Target: Nucleotidyltransferase from Pseudomonadota (the sequence may be one domain of it).
Target sequence: MLPPPPIYRLPHWAAVRQRFEQFHRNLALTPLQQRDGFAKRAGVVNCLNRAYYGTASDTDHSLFVGSWSKDTAIRPPRDVDVYFLLPIDVYHRFQAYTWNRQSALLQEVKAKLAQTYWNTDISGDGQVVLVNFGSYNVEVVPAFELTTPGHYWICDTNNGGSYKETAPWAEVSALDAADSANAQNVRPLVRMLKAWQANCSVPIKSFHLELLAAEFIAQSQ
Starting binder, a minibinder of 86 residues: MDFLLAFMSFLKYFFKLLNNGASDKYREIFEDIDDDFDDILERLIDFSKSFAADIVSNDDDDDDDDDDVIDILYELFDEFLDRALR
All structures and binding outcomes described here were computed, not measured, so whether any of these designs really binds is unknown.

The first round combined p.Phe77Met and p.Leu81Glu, both in the binder's fourth helix. Predicted binding was essentially unchanged, and the starting design remained the template. Phe77 had made only marginal contact with target Phe20, while Leu81 had packed against target Phe20 and Phe23. Neither replacement kept a steady contact. The modelled pose shifted, however, and binder Asp54 gained a salt bridge with target Arg19. That new charge pairing may have offset the lost hydrophobic packing.

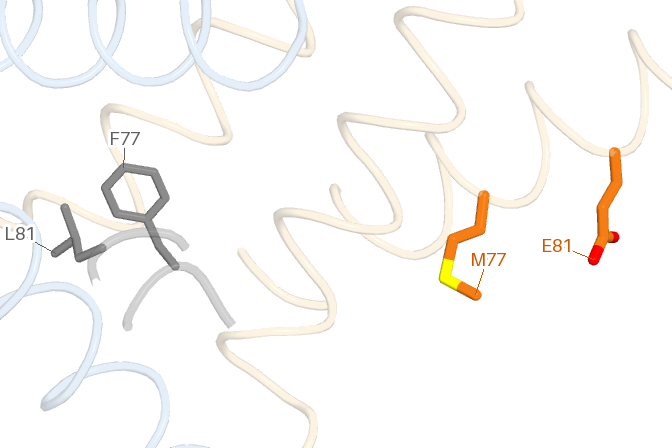
Close-up of p.Leu81Glu and p.Phe77Met, with the old binder laid onto the new pose, old side chains gray and new ones orange; no target residue is close enough to be drawn. These views use one predicted model apiece and draw its polar contacts as dashes; the text counts only contacts that most of the models share.

The next round paired p.Phe14Arg, in the first helix, with p.Ile40Thr, in the third. Predicted binding was greatly reduced, so the template was kept. Phe14 had packed against target Trp196 and Leu212, whereas Ile40 had no steady contact with the target. The model of the double mutant did not settle on a dependable placement, so its new contacts could not be read. A likely reason is that arginine brought positive charge and polarity to a place where an aromatic ring had met hydrophobic side chains, though the two substitutions were not separated.

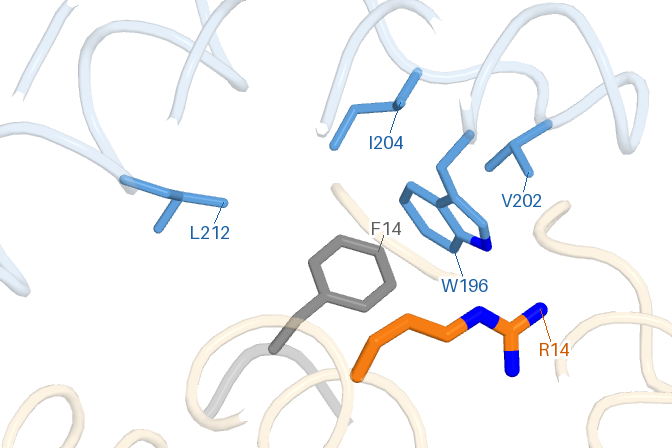
Close-up of p.Phe14Arg, old side chain gray and new one orange, with target residues Trp196, Val202, Ile204 and Leu212 in blue.

In the third round, p.Phe10Ile in the first helix was combined with p.Asp78Phe in the fourth. Predicted binding was again greatly reduced, and the template did not change. Phe10 had lain among target Leu189, Leu193, Leu209, Leu212, Ala213 and Phe216, and Asp78 had formed a salt bridge with target Arg19. The complex was not modelled reliably after the change. Isoleucine is smaller than phenylalanine and has no ring, so it may have filled the hydrophobic site less well; replacing Asp78 also removed a negative charge that had faced an arginine. The round could not apportion the loss between them.

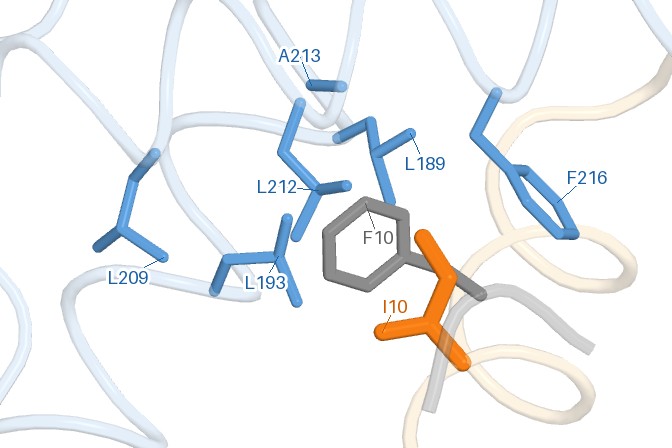
Close-up of p.Phe10Ile, old side chain gray and new one orange, with target residues Leu189, Leu193, Leu209, Leu212, Ala213 and Phe216 in blue.

The round that followed joined p.Ala6Gly, in the first helix, to p.Tyr74Lys, in the fourth. It reduced predicted binding, and the template stood. Residue 6 made the same marginal contacts with target Leu189 and Phe216 before and after. At position 74, the tyrosine had packed against target Tyr8 and Trp13, and the lysine held no steady contact. The loss of that aromatic packing was the more visible change, but an effect of glycine could not be excluded.

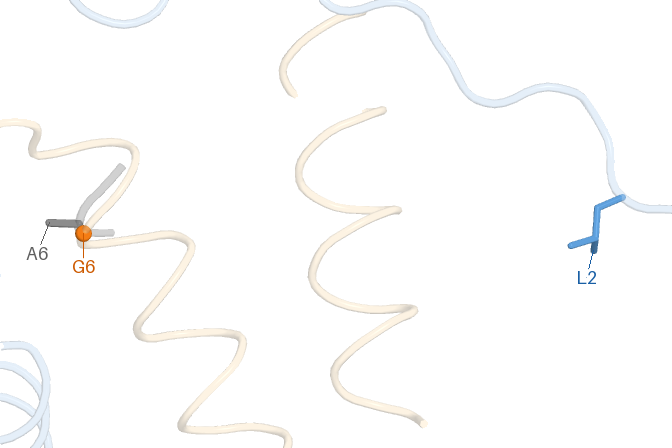
Close-up of p.Ala6Gly, old side chain gray and new one orange, with target residue Leu2 in blue.

A single substitution came next: p.Leu76Lys, in the fourth helix. Predicted binding was unchanged, and the template was retained. Neither the leucine nor the lysine touched the target steadily, which fits the flat result. Elsewhere there was only a small exchange: binder Leu81 gained packing on target Arg19, and binder Phe3 lost its contact with target Glu21.

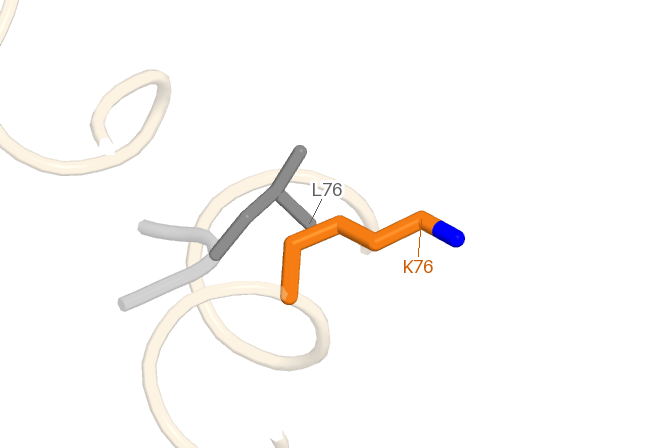
Close-up of p.Leu76Lys, old side chain gray and new one orange; no target residue is close enough to be drawn.

Position 10 was then revisited, with p.Phe10Ile now accompanied by p.Leu85His near the end of the fourth helix. Predicted binding was greatly reduced, and the template was not replaced. Phe10 had the same broad hydrophobic surroundings as before, while Leu85 had only grazed target Phe23 and Asn26. Once more the model gave no trustworthy placement. The large drop recurred with a different partner substitution, which strengthened the suspicion that isoleucine was too small for this site, without isolating it.

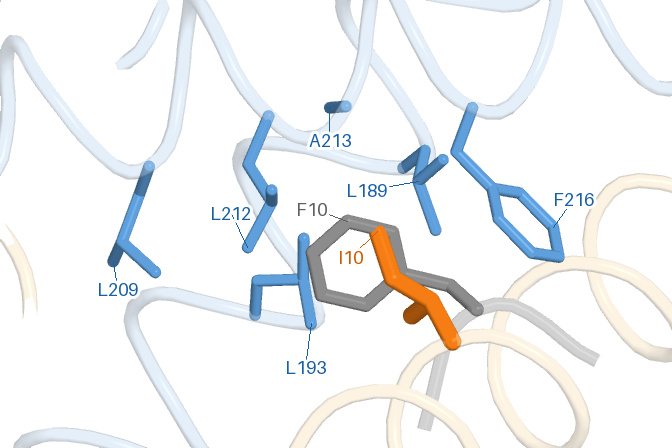
Close-up of p.Phe10Ile, old side chain gray and new one orange, with target residues Leu189, Leu193, Leu209, Leu212, Ala213 and Phe216 in blue.

Two neighbors in the first helix changed together in the seventh round, p.Leu5Ile and p.Ala6Leu. Predicted binding was unchanged, and the template stayed in place. Leu5 had packed on target Tyr8; Ile5 kept that contact and added target Pro4 and Pro5. The larger Leu6 turned slight contacts into packing on target Leu189 and Ile217, and binder Asp2 gained contact with target Arg17. These additional contacts brought no predicted benefit, and the contacts alone did not show why.

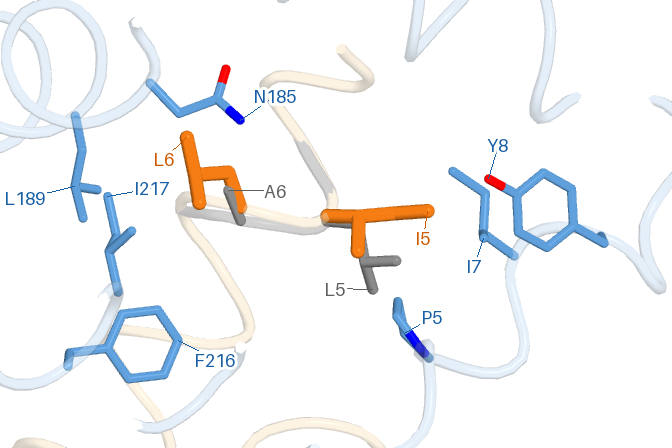
Close-up of p.Leu5Ile and p.Ala6Leu, old side chains gray and new ones orange, with target residues Pro5, Ile7, Tyr8, Asn185, Leu189, Phe216 and Ile217 in blue.

The eighth round tested p.Phe47Arg alone, in the third helix. Predicted binding was greatly improved, and the substitution was carried forward into a new template. Phe47 had made only marginal contact with target Asn199. The arginine side chain hydrogen-bonded to the backbone of target Cys200 and packed on that residue, something a phenylalanine side chain could not match with a comparable polar bond. The pose also shifted: binder Phe14 reached target Val202, Leu44 reached target Pro203, and Ser48 hydrogen-bonded to target Trp196, while binder Arg43 lost its bonds to the backbone of target Cys200 and Ser201. The gain therefore probably reflected the rearrangement as well as the new side chain.

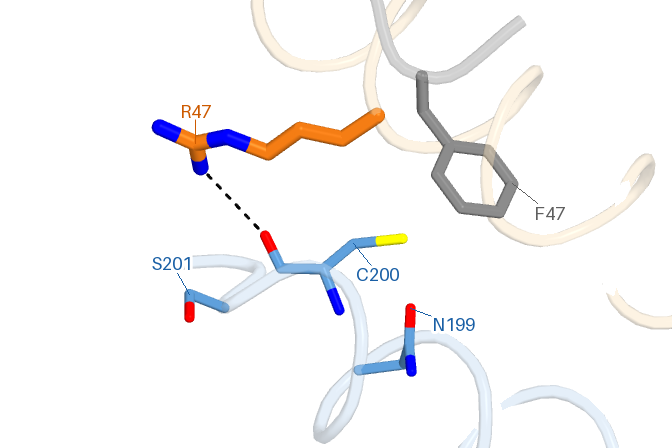
Close-up of p.Phe47Arg, old side chain gray and new one orange, with target residues Asn199, Cys200 and Ser201 in blue.

On this new template, p.Phe7Tyr in the first helix was combined with p.Lys25Arg in the second. Predicted binding was unchanged, and the template was kept. Phe7 had packed on target Phe20, Met192, Leu193 and Trp196; Tyr7 held only Phe20 and Trp196. Lys25 had barely met target Glu215, whereas Arg25 formed a salt bridge with it. The retained aromatic ring and the new charge pairing may have balanced the lost packing. Contacts also moved nearby, with binder Phe10 gaining target Trp196 but losing Leu189 and Leu209.

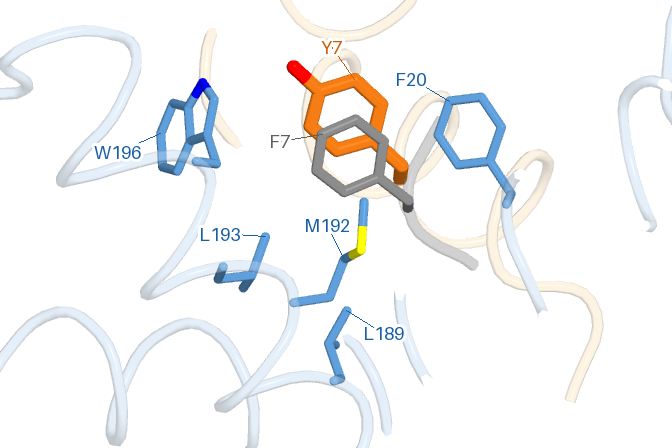
Close-up of p.Phe7Tyr, old side chain gray and new one orange, with target residues Phe20, Leu189, Met192, Leu193 and Trp196 in blue.

The following round placed p.Leu5Phe and p.Ser9Ala together in the first helix. Predicted binding was unchanged, so the template stood. Leu5 had packed on target Leu2 and Pro4, and Phe5 packed on target Met1, Pro4 and Tyr8. Ser9 had touched target Leu2 and Phe216, of which Ala9 kept only Phe216. Both sites remained in contact with hydrophobic target residues, which may explain the tolerance.

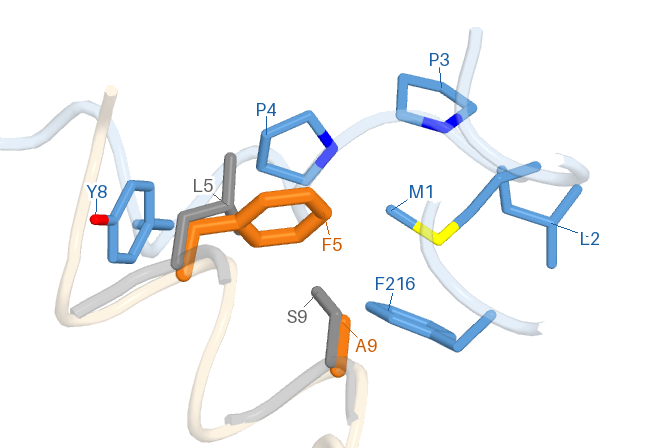
Close-up of p.Leu5Phe and p.Ser9Ala, old side chains gray and new ones orange, with target residues Met1, Leu2, Pro3, Pro4, Tyr8 and Phe216 in blue.

Next, p.Ile72Ser was tried by itself in the fourth helix. Predicted binding was unchanged, and the template was retained. Ile72 had packed on target His12 and Val16; the smaller, polar serine made only slight contact with target His12 and Trp13. This packing evidently contributed little to the prediction, although the contacts did not show why.

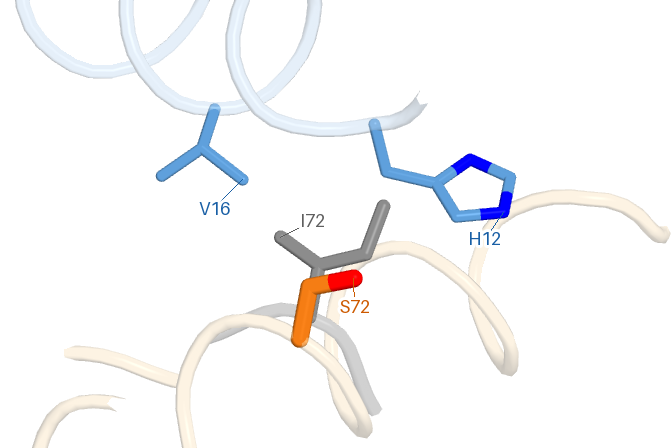
Close-up of p.Ile72Ser, old side chain gray and new one orange, with target residues His12 and Val16 in blue.

The twelfth round joined p.Phe7Trp and p.Phe14Lys, both in the first helix. Predicted binding was greatly reduced, and the template remained. Phe7 had packed on target Phe20, Met192, Leu193 and Trp196, and Phe14 on target Trp196, Val202 and Leu212. No dependable placement emerged for the double mutant. The lysine, like the arginine tried earlier at position 14, put a positive charge among hydrophobic residues and was a plausible cause, but the bulkier Trp7 could have contributed.

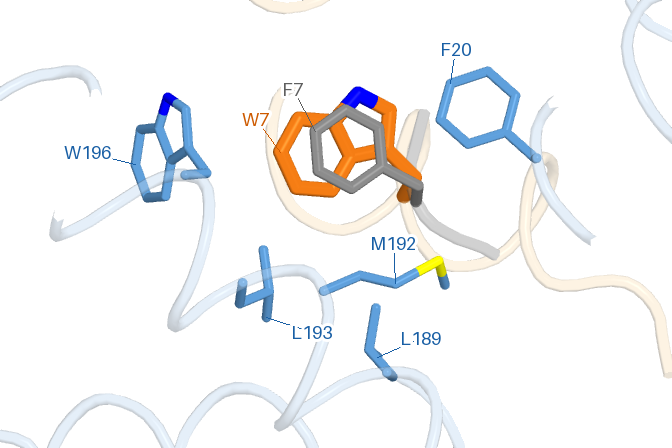
Close-up of p.Phe7Trp, old side chain gray and new one orange, with target residues Phe20, Leu189, Met192, Leu193 and Trp196 in blue.

In the thirteenth round, p.Phe3Tyr near the start of the first helix accompanied p.Asp35Gly in the loop between the second and third helices. Predicted binding was improved, and both substitutions were carried forward. Phe3 had packed on target Glu21, His24 and Met192; Tyr3 kept these and added Pro188. Residue 35 had no steady target contact in either form. Binder Phe14 also gained target Ile204, and Phe15 gained target Trp196. Tyrosine keeps the ring and adds a polar group, which may suit these mixed surroundings, but a contribution from Gly35 could not be ruled out.

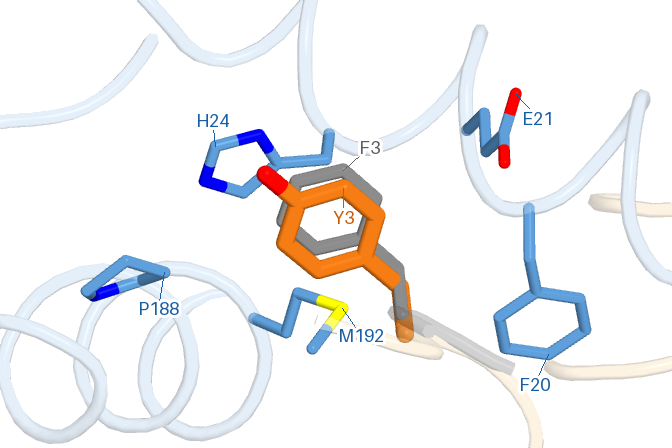
Close-up of p.Phe3Tyr, old side chain gray and new one orange, with target residues Phe20, Glu21, His24, Pro188 and Met192 in blue.

Position 3 changed again in the next round, as p.Tyr3Trp together with p.Leu44Ile in the third helix. Predicted binding was reduced, and the template was kept. Trp3 covered more of the target than Tyr3, adding Asn185 and Leu189, and its backbone hydrogen-bonded to target Glu21. Ile44 kept its packing on target Val202 and Pro203. Meanwhile binder Met1 lost target Pro188 and Leu189, and Phe7 lost Met192. The larger tryptophan may have gained its contacts at its neighbors' expense, but the contacts did not settle the matter.

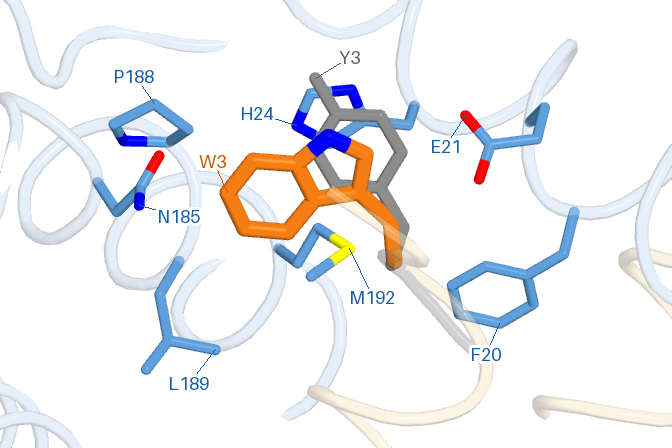
Close-up of p.Tyr3Trp, old side chain gray and new one orange, with target residues Phe20, Glu21, His24, Asn185, Pro188, Leu189 and Met192 in blue.

The fifteenth round returned to p.Phe10Ile, this time with p.Ser57Asp in the loop after the third helix. Predicted binding was reduced, and the template did not change. Here the pose could be read: Ile10 kept target Leu193, Leu212, Ala213 and Phe216 but lost Leu189 and Leu209, as might be expected of a smaller side chain. Residue 57 only brushed target Arg19 in both forms. Binder Tyr13 also lost its hydrogen bond to target Glu215.

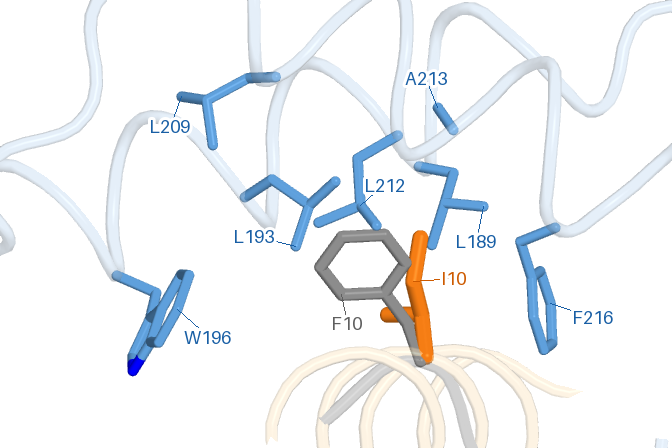
Close-up of p.Phe10Ile, old side chain gray and new one orange, with target residues Leu189, Leu193, Trp196, Leu209, Leu212, Ala213 and Phe216 in blue.

The sixteenth round made one substitution, p.Asp66Asn, in the fourth helix. Predicted binding was unchanged, and the template stood. Asp66 had formed a salt bridge with target Arg19; the uncharged asparagine replaced it with a hydrogen bond to the same residue. Preserving a polar interaction may have been enough here. Binder Glu79 also gained contact with target Ile7.

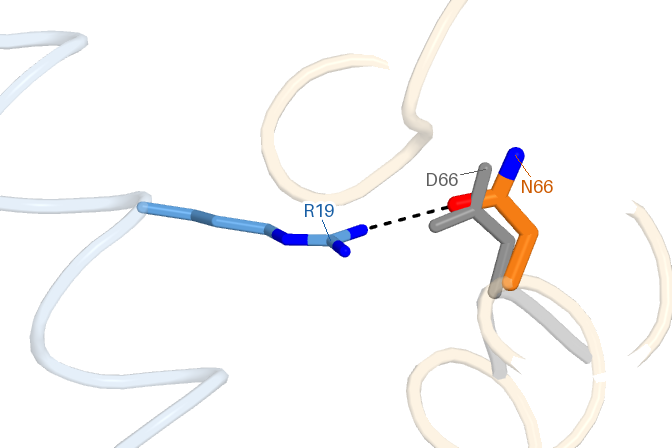
Close-up of p.Asp66Asn, old side chain gray and new one orange, with target residue Arg19 in blue.

The best design overall was the template from the thirteenth round, carrying p.Phe3Tyr, p.Asp35Gly and p.Phe47Arg. Its predicted binding was greatly improved over the starting design.
Final binder: MDYLLAFMSFLKYFFKLLNNGASDKYREIFEDIDGDFDDILERLIDRSKSFAADIVSNDDDDDDDDDDVIDILYELFDEFLDRALR

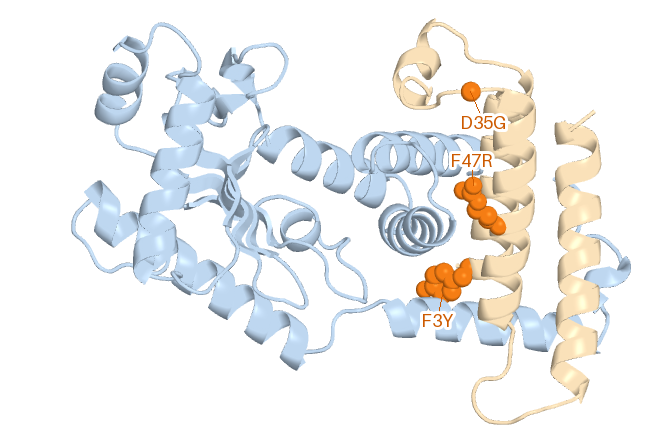
The whole final complex, with the target pale blue, the binder pale orange, and the side chains that differ from the start shown as orange spheres.

Taken together, the predictions favored a binder whose first helix presented aromatic side chains to the target's hydrophobic surface. Position 10 called for phenylalanine, facing target Leu189, Leu193, Leu209, Leu212, Ala213 and Phe216; isoleucine accompanied a loss in all three of its rounds, always beside another substitution. Position 14 also favored phenylalanine, near target Trp196 and Leu212, and positive charge there was best avoided, although neither arginine nor lysine was tested alone. Position 7 accepted tyrosine in place of phenylalanine, while tryptophan was tried only alongside Lys14 and remained in doubt. At position 3, tyrosine was favored over both phenylalanine and tryptophan, again in paired substitutions.

The clearest single lesson lay in the third helix, where Arg47 bonded to the backbone of target Cys200 and improved the prediction without any accompanying substitution. Near target Arg19, acidic or polar binder side chains were reasonable choices, and the neutral exchange at position 66 suggested that a full charge was not essential there. Positions 5, 66, 72 and 76 tolerated the changes tried, which made them less decisive places to seek gains. Extra contacts alone were a poor guide: Leu6 and Trp3 both added them, and neither round improved predicted binding.